Minibinder design against a DUF6869 domain-containing protein

The starting design was an 81-residue minibinder that rested its third helix against a DUF6869 domain-containing protein from Pseudomonadota, with the flanking loops and the fourth helix completing the interface. All structures were computer models, and every effect on binding was predicted from them rather than measured.

Target sequence, possibly one domain of the protein: MTEQDFHAWATAYIEAQSQADHINEKHPMWWPIGKFFDLQREHPEDCWRAILAVLDLQPSEKVLGMLAAGPLEDLIEDHGEQFIERIEIEARRRSDFRSLLRGVWKSSTLEIWARVERACEAAT

Starting binder sequence: DELAEAIRKLRVRLTPEMRAFFESLAESDSSGEYLYTRLAAFLRQNVPGVPISSRHKREFRDEGGTIDREVVVAFLERLAQ

A model of the two together, with the target as the first chain:
């Protein structure tokens, strides 16, 4: 996927989640939400880049809540060992990422989760 | 079980508007995975200090690891009551 592809995905994701009350798997705007579900198990690198692309567009608190509870929590649960160092780096670097990460609830292994919690606190 | 405990802790904090939301969500055609995501996001934003975690998410999973839509719907219906 190109940088333009990630931007298009992120833009559509924000639009879809802004209308989330009326969207299911049959809706024309389902595809950006469903793409995270389709790619999560085998393509976590694309999911990581898409999460950052969504965050970069500074979406509403409603959209950030969905991003944390769905894609980011799933990434930490299923691929935490692969991404924990990047999570720590982004959380140290970006207050918006730390805020997003605080929306993720206890997940993954004890070791990975302890690192996630510490990352949420890193700048304070 | 852990879901029943979560329901008890949540229900004392729910408004009629929140209960209506859970009922409408239970009636949607969404997959179990998306229903869970919407439920979790709503609770995190609207019910401070909600004691739901990935351990509770695992309670919704079937033998294959997929979120069981019927379990999520049952949870939503109990919250809406």
């Amino acid at each position: 996927m190109t940088e333009q592809d990630f931007h298009a995905w992120a833009t559509a994701y924000i639009e879809a989640q802004s209308q989330a009350d009326h969207i299911n798997e049959k809706h024309p705007m389902w595809w950006p939400i469903g793409k995270f579900f389709d790619l999560q198990r085998e393509h976590p690198e694309d999911c990581w880049r898409a999460i950052l692309a969504v965050l970069d567009l500074q979406p509403s608190e409603k959209v950030l809540g969905m991003l944390a509870a769905g894609p980011l929590e799933d990434l930490i649960e299923d691929h935490g060992e692969q991404f924990i160092e990047r999570i720590e780096i982004e959380a140290r670097r970006r207050s918006d990422f730390r805020s997003l990460l605080r929306g993720v609830w206890k997940s993954s292994t004890l070791e990975i989760w302890a690192r996630v919690e510490r990352a949420c606190e890193a700048a304070t | 079980d852990e879901l029943a405990e979560a329901i008890r802790k949540l229900r004392v904090r729910l408004t009629p508007e929140m209960r209506a939301f859970f009922e409408s969500l239970a009636e949607s055609d969404s997959s179990g995975e998306y229903l869970y995501t919407r439920l979790a996001a709503f609770l995190r934003q609207n019910v401070p200090g909600v004691p739901i975690s990935s351990r509770h998410k695992r309670e919704f999973r079937d033998e294959g690891g997929t979120i069981d839509r019927e379990v999520v719907v049952a949870f939503l219906e109990r919250l809406a009551q």

On the binder's third helix, Tyr34 lay among target Trp30, Ile33, Phe37 and Met66, and Arg38 and Arg44 formed salt bridges with target Asp21 and Glu73, respectively. Binder Leu43, Arg44, Val50 and Ile52 gathered around target Trp105. On the fourth helix, Ser54 made a backbone-to-backbone hydrogen bond with target Lys106, while Lys57 and Arg58 paired with target Asp74 and Glu77. All changes were to the binder, each made on the best design so far, the incumbent.

The first candidate combined Tyr34→Ile with Arg44→Lys, and its predicted affinity was lower than the starting design's. It could not be placed reliably on the target, so its contacts were unknown. Isoleucine lacks both the ring that had met the target's hydrophobic patch and the hydroxyl that had bonded to target Gln17, but the two changes could not be separated.

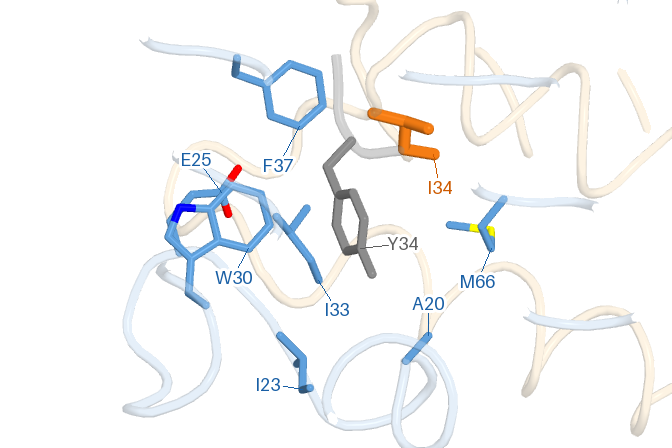
Tyr34→Ile overlaid on the earlier pose near target Trp30, Ile33 and Met66, with the old side chain gray, the new one orange and target residues blue. Each close-up shows one of several predicted models, with close polar atoms joined by dashes; the discussion ignores those that don't recur across predictions.

Pairing Tyr34→Ile with Glu77→Arg also lowered predicted affinity and left the pose uncertain. Binder Glu77, on the fifth helix, had made no lasting target contact, so suspicion fell mainly on the lost tyrosine.

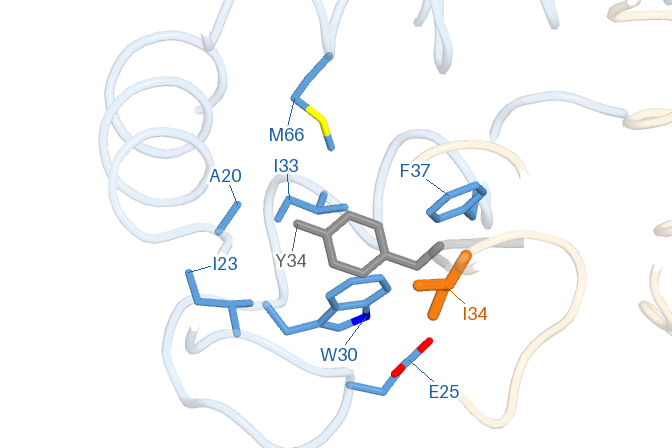
Tyr34→Ile on the earlier pose, beside target Trp30, Ile33 and Phe37.

With Ala41→Leu and Arg44→Ala, predicted affinity was lower, and no dependable pose emerged. Leucine may have been too bulky where alanine had touched target Met66. Alanine at binder position 44 could not form arginine's salt bridge to target Glu73 and would offer target Trp105 little surface.

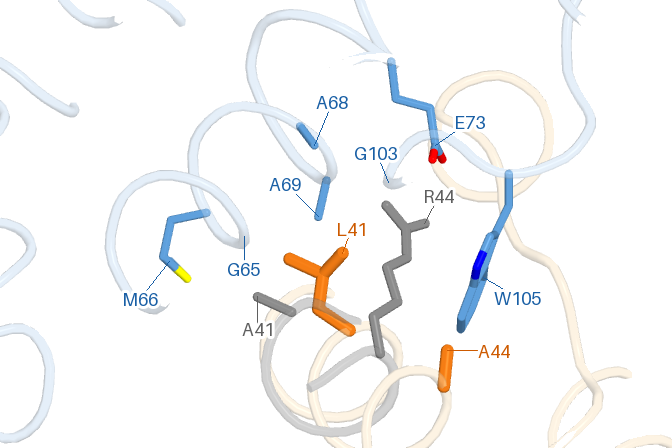
Ala41→Leu and Arg44→Ala on the earlier pose, near target Met66, Glu73 and Trp105.

Arg55→Glu with Glu70→Asp gave higher predicted affinity, and this candidate became the incumbent. Binder Arg55 had only grazed target Lys106, and neither new residue held a target contact. Replacing a positive charge with a negative one near that lysine may have helped, though no direct contact explained the gain.

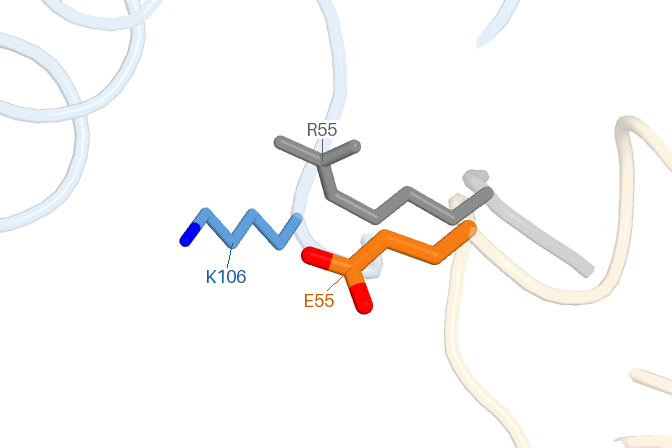
Arg55→Glu beside target Lys106.

Tyr34→Glu and Gln45→Ala together made predicted affinity much lower. The pose was unresolved, but glutamate would bring a charge to the hydrophobic patch that tyrosine had covered. Alanine would also give up the hydrogen bond that binder Gln45 made to the backbone of target Glu61 in the incumbent.

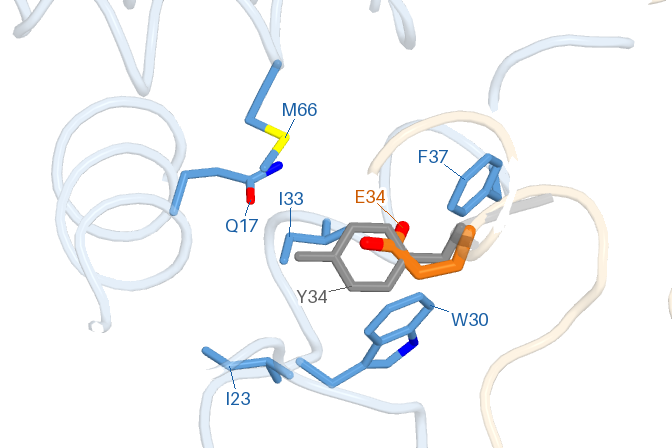
Tyr34→Glu among target Gln17, Trp30, Ile33 and Met66.

For Arg44→Phe with Ser53→Tyr, predicted affinity was far lower, with no trustworthy placement. Phenylalanine could replace neither arginine's salt bridge to target Glu73 nor its hydrogen bond to the backbone of target Gly103. Tyrosine may also have crowded the loop where serine had just brushed target Trp105.

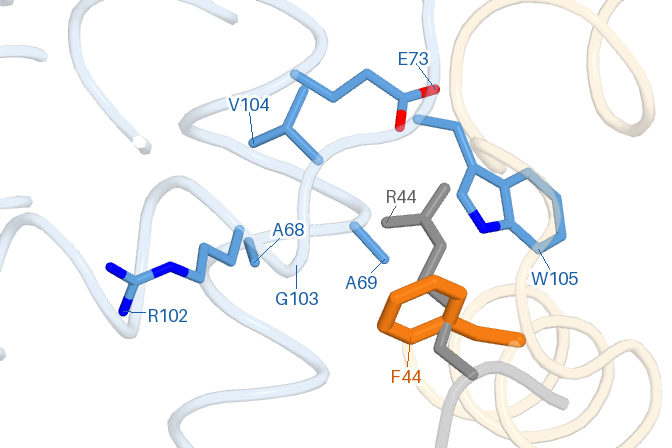
Arg44→Phe on the earlier pose, near target Glu73, Gly103 and Trp105.

A candidate carrying Ser30→Gln and Arg44→Lys had higher predicted affinity, and both changes were kept. Where serine had hardly reached the target, Gln30 hydrogen-bonded to the backbones of target Ala20 and Ile23 and rested against Asn24. Binder Lys44 stayed against target Gly103 and Trp105 and bonded to the backbone of Arg102, but lost the Glu73 salt bridge. Salt bridges from binder Asp29 to target Lys26 and from binder Lys57 to target Glu73 also disappeared. Glutamine's longer reach plausibly outweighed these losses, although neither change was tested alone.

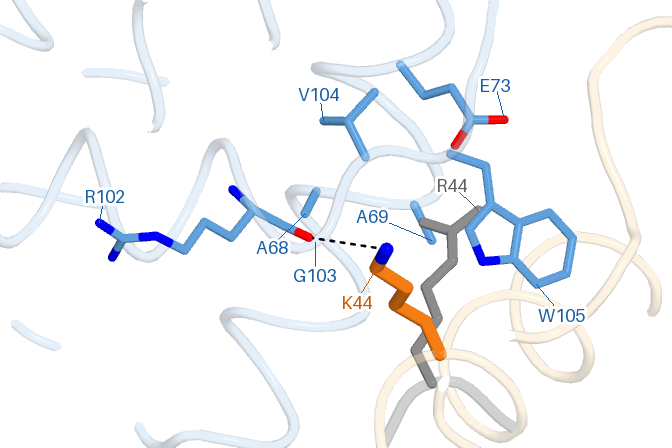
Arg44→Lys with target Glu73, Arg102, Gly103 and Trp105.

Asp29→Gly with Ile67→Val lowered predicted affinity. In the incumbent, Asp29 hydrogen-bonded to target Asn24 through both backbone and side chain, whereas glycine scarcely met it. Binder position 67 had no stable target contact either way, so the lost bonds, perhaps with a floppier loop, were the likelier cause.

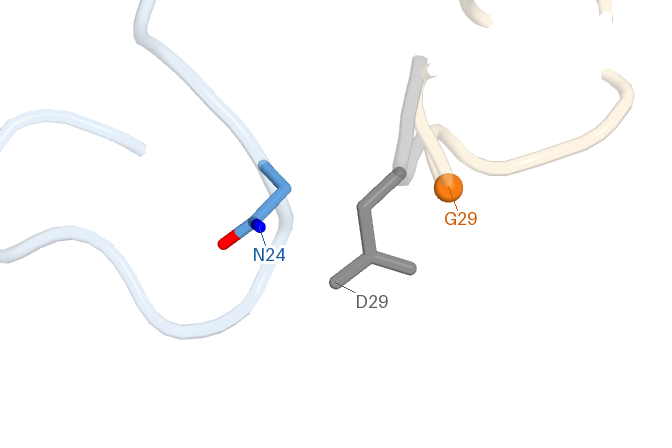
Asp29→Gly beside target Asn24.

After Gln30→Tyr and Arg38→Lys, predicted affinity was much lower and the binding mode unclear. Tyrosine probably could not reproduce glutamine's bonds to the target backbone. Lysine kept the positive charge but may have been a poor substitute for an arginine that both paired with target Asp21 and lay against Ala20 and Met66.

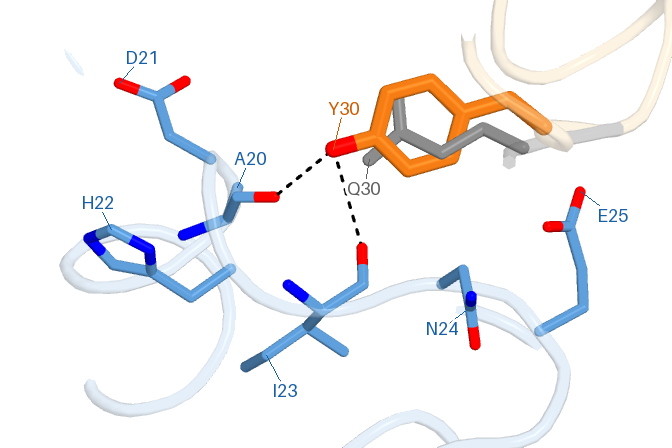
Gln30→Tyr near target Ala20, Ile23 and Asn24.

Ala41→Leu combined with Ile52→Val gave far lower predicted affinity and no reliable pose. This second setback with leucine was consistent with limited room beside target Met66, though shortening binder Ile52 could also have weakened its packing against target Trp105.

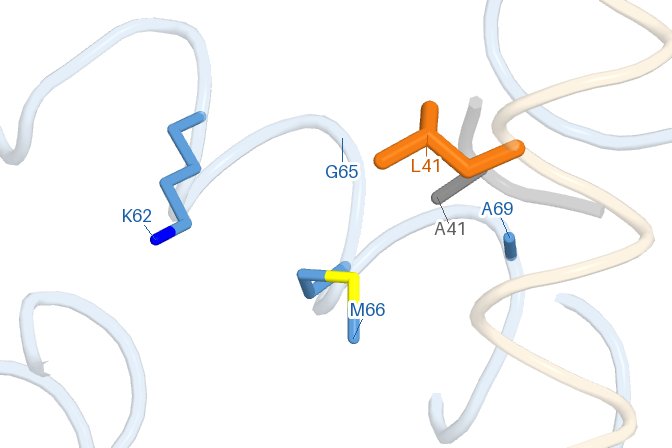
Ala41→Leu among target Lys62, Gly65, Met66 and Ala69.

Pro51→Glu combined with Glu77→Arg gave far higher predicted affinity and a new incumbent. Neither binder position held a target contact before or after. Elsewhere, binder Ala40 exchanged its packing against target Trp105 for a backbone hydrogen bond to it, while binder Lys44 lost its bond to target Arg102. Removing proline may have let the loop settle differently, but the contacts did not account for so large a gain.

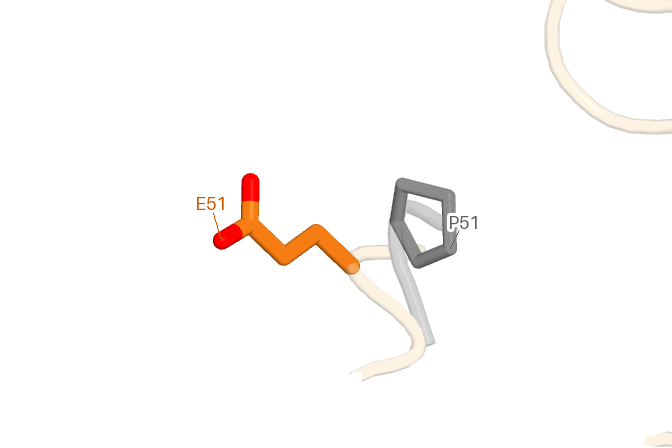
Pro51→Glu, with no target residue close enough to draw.

Lys44→Phe and Val50→Thr left predicted affinity much lower, and the complex could not be modelled with confidence. Both original residues had lain against target Trp105. A rigid ring may fit there less well than a flexible lysine, and threonine would add a polar group to a nonpolar contact.

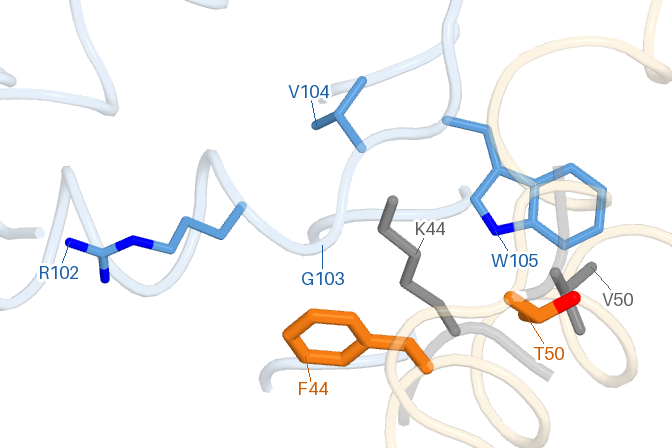
Lys44→Phe and Val50→Thr near target Gly103 and Trp105.

With Tyr34→Arg and Val50→Lys, predicted affinity was far lower. No credible pose was found, but both changes put positive charges where neutral side chains had met the target's Trp30 and Trp105. The cost of burying those charges was a plausible reason.

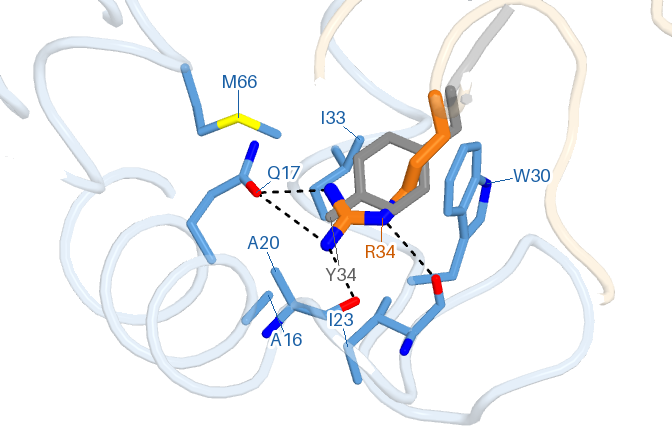
Tyr34→Arg among target Gln17, Trp30, Ile33 and Met66.

The pairing of Tyr34→Ile and Ile52→Val also had much lower predicted affinity and an uncertain pose. Each change shrank a contacting side chain, presumably leaving less surface against target Trp30 and Trp105, respectively.

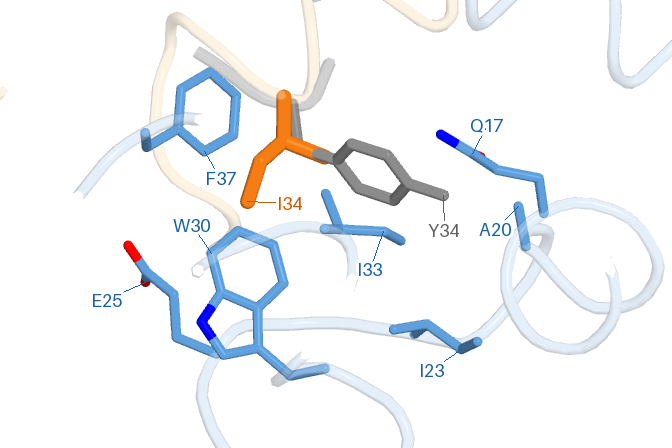
Tyr34→Ile near target Gln17, Trp30, Ile33 and Phe37.

Tyr34→Ile on its own made predicted affinity far lower, again without a settled pose. This change was therefore enough to do the damage. The likely explanation was that a short, branched side chain could neither span target Trp30, Ile33 and Met66 nor hydrogen-bond to Gln17.

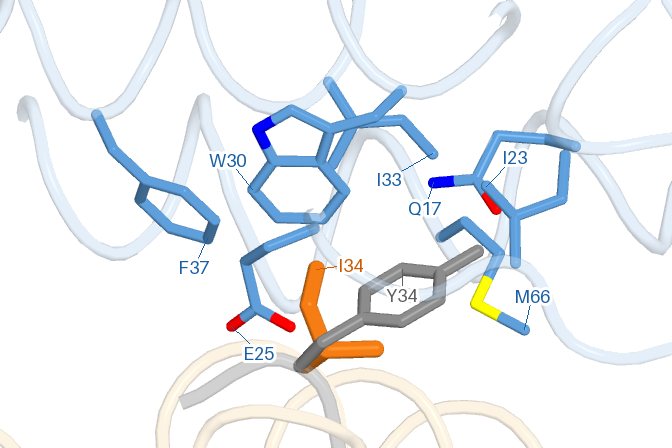
Tyr34→Ile with target Gln17, Trp30, Ile33 and Met66.

Glu2→Leu on its own made predicted affinity higher and was carried forward. Neither residue at this first-helix position engaged the target steadily. Binder Tyr34 picked up packing against target Gln17, and binder Val50 lost its contact with target Trp105. An effect on the binder's own fold was possible, but the contacts gave no clear reason.

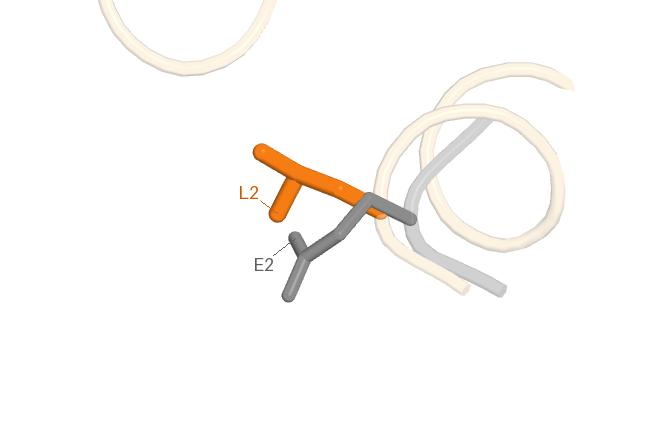
Glu2→Leu, with no target residue near enough to show.

With Ile52→Leu and Ser54→His, predicted affinity was about the same, and the incumbent stayed. Leucine lay against target Trp105 as isoleucine had. Histidine preserved the backbone-to-backbone bond with target Lys106, which needs no particular side chain. It also touched target Glu77 and bonded to the backbone of Ser108, without evident net benefit.

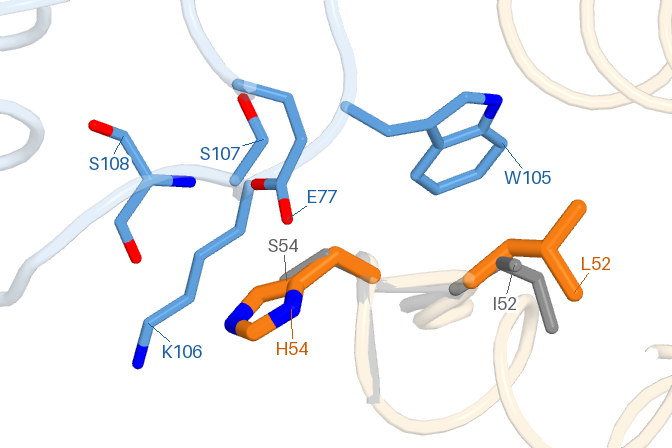
Ile52→Leu and Ser54→His with target Glu77, Trp105, Lys106 and Ser108.

Arg38→Met with Ser53→Glu produced much lower predicted affinity and no dependable placement. Methionine could not keep the salt bridge to target Asp21. Glutamate replaced a serine resting on target Lys106, and any attraction to that lysine evidently failed to rescue the pair.

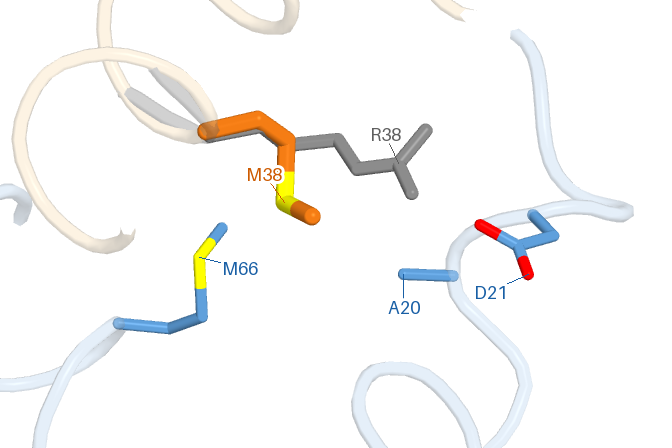
Arg38→Met on the earlier pose, near target Ala20, Asp21 and Met66.

The best design carried Glu2→Leu, Ser30→Gln, Arg44→Lys, Pro51→Glu, Arg55→Glu, Glu70→Asp and Glu77→Arg. Its predicted affinity was far higher than the starting design's, and its interface was modelled with confidence.

Final binder sequence: DLLAEAIRKLRVRLTPEMRAFFESLAESDQSGEYLYTRLAAFLKQNVPGVEISSEHKREFRDEGGTIDRDVVVAFLRRLAQ

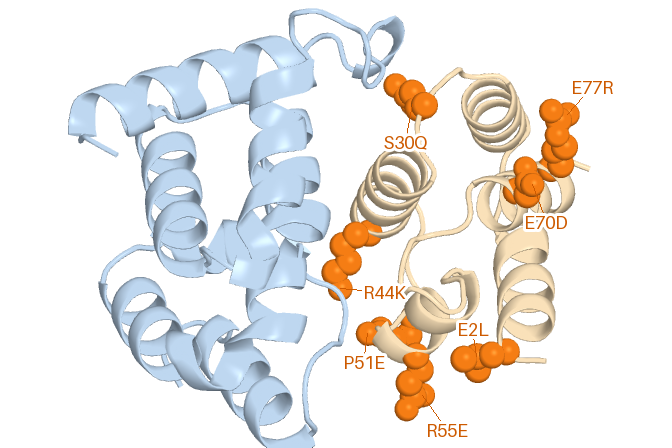
The final complex, with the target pale blue, the binder pale orange and side chains that differ from the start as orange spheres.

The predictions most clearly favored tyrosine at binder position 34, with its ring against target Trp30, Ile33 and Met66 and its hydroxyl available to Gln17. Paired changes suggested, less firmly, a small residue at 41 beside target Met66, arginine at 38 for target Asp21, and the hydrogen-bonding Asp29 and Gln30 along the target's Ala20 to Asn24 stretch. Around target Trp105 they favored a long, flexible, positive side chain at 44 and isoleucine or leucine at 52. The best design also kept the backbone bond from Ser54 to target Lys106 and the salt bridges from Lys57 and Arg58 to target Asp74 and Glu77, although those two basic residues were never varied.

The predictions disfavored isoleucine at binder position 34, along with candidates carrying a charge there, leucine at 41, phenylalanine or alanine at 44, or valine at 52. Several predicted gains came from positions with no lasting target contact, which favored preserving the central contacts while varying the residues outside them.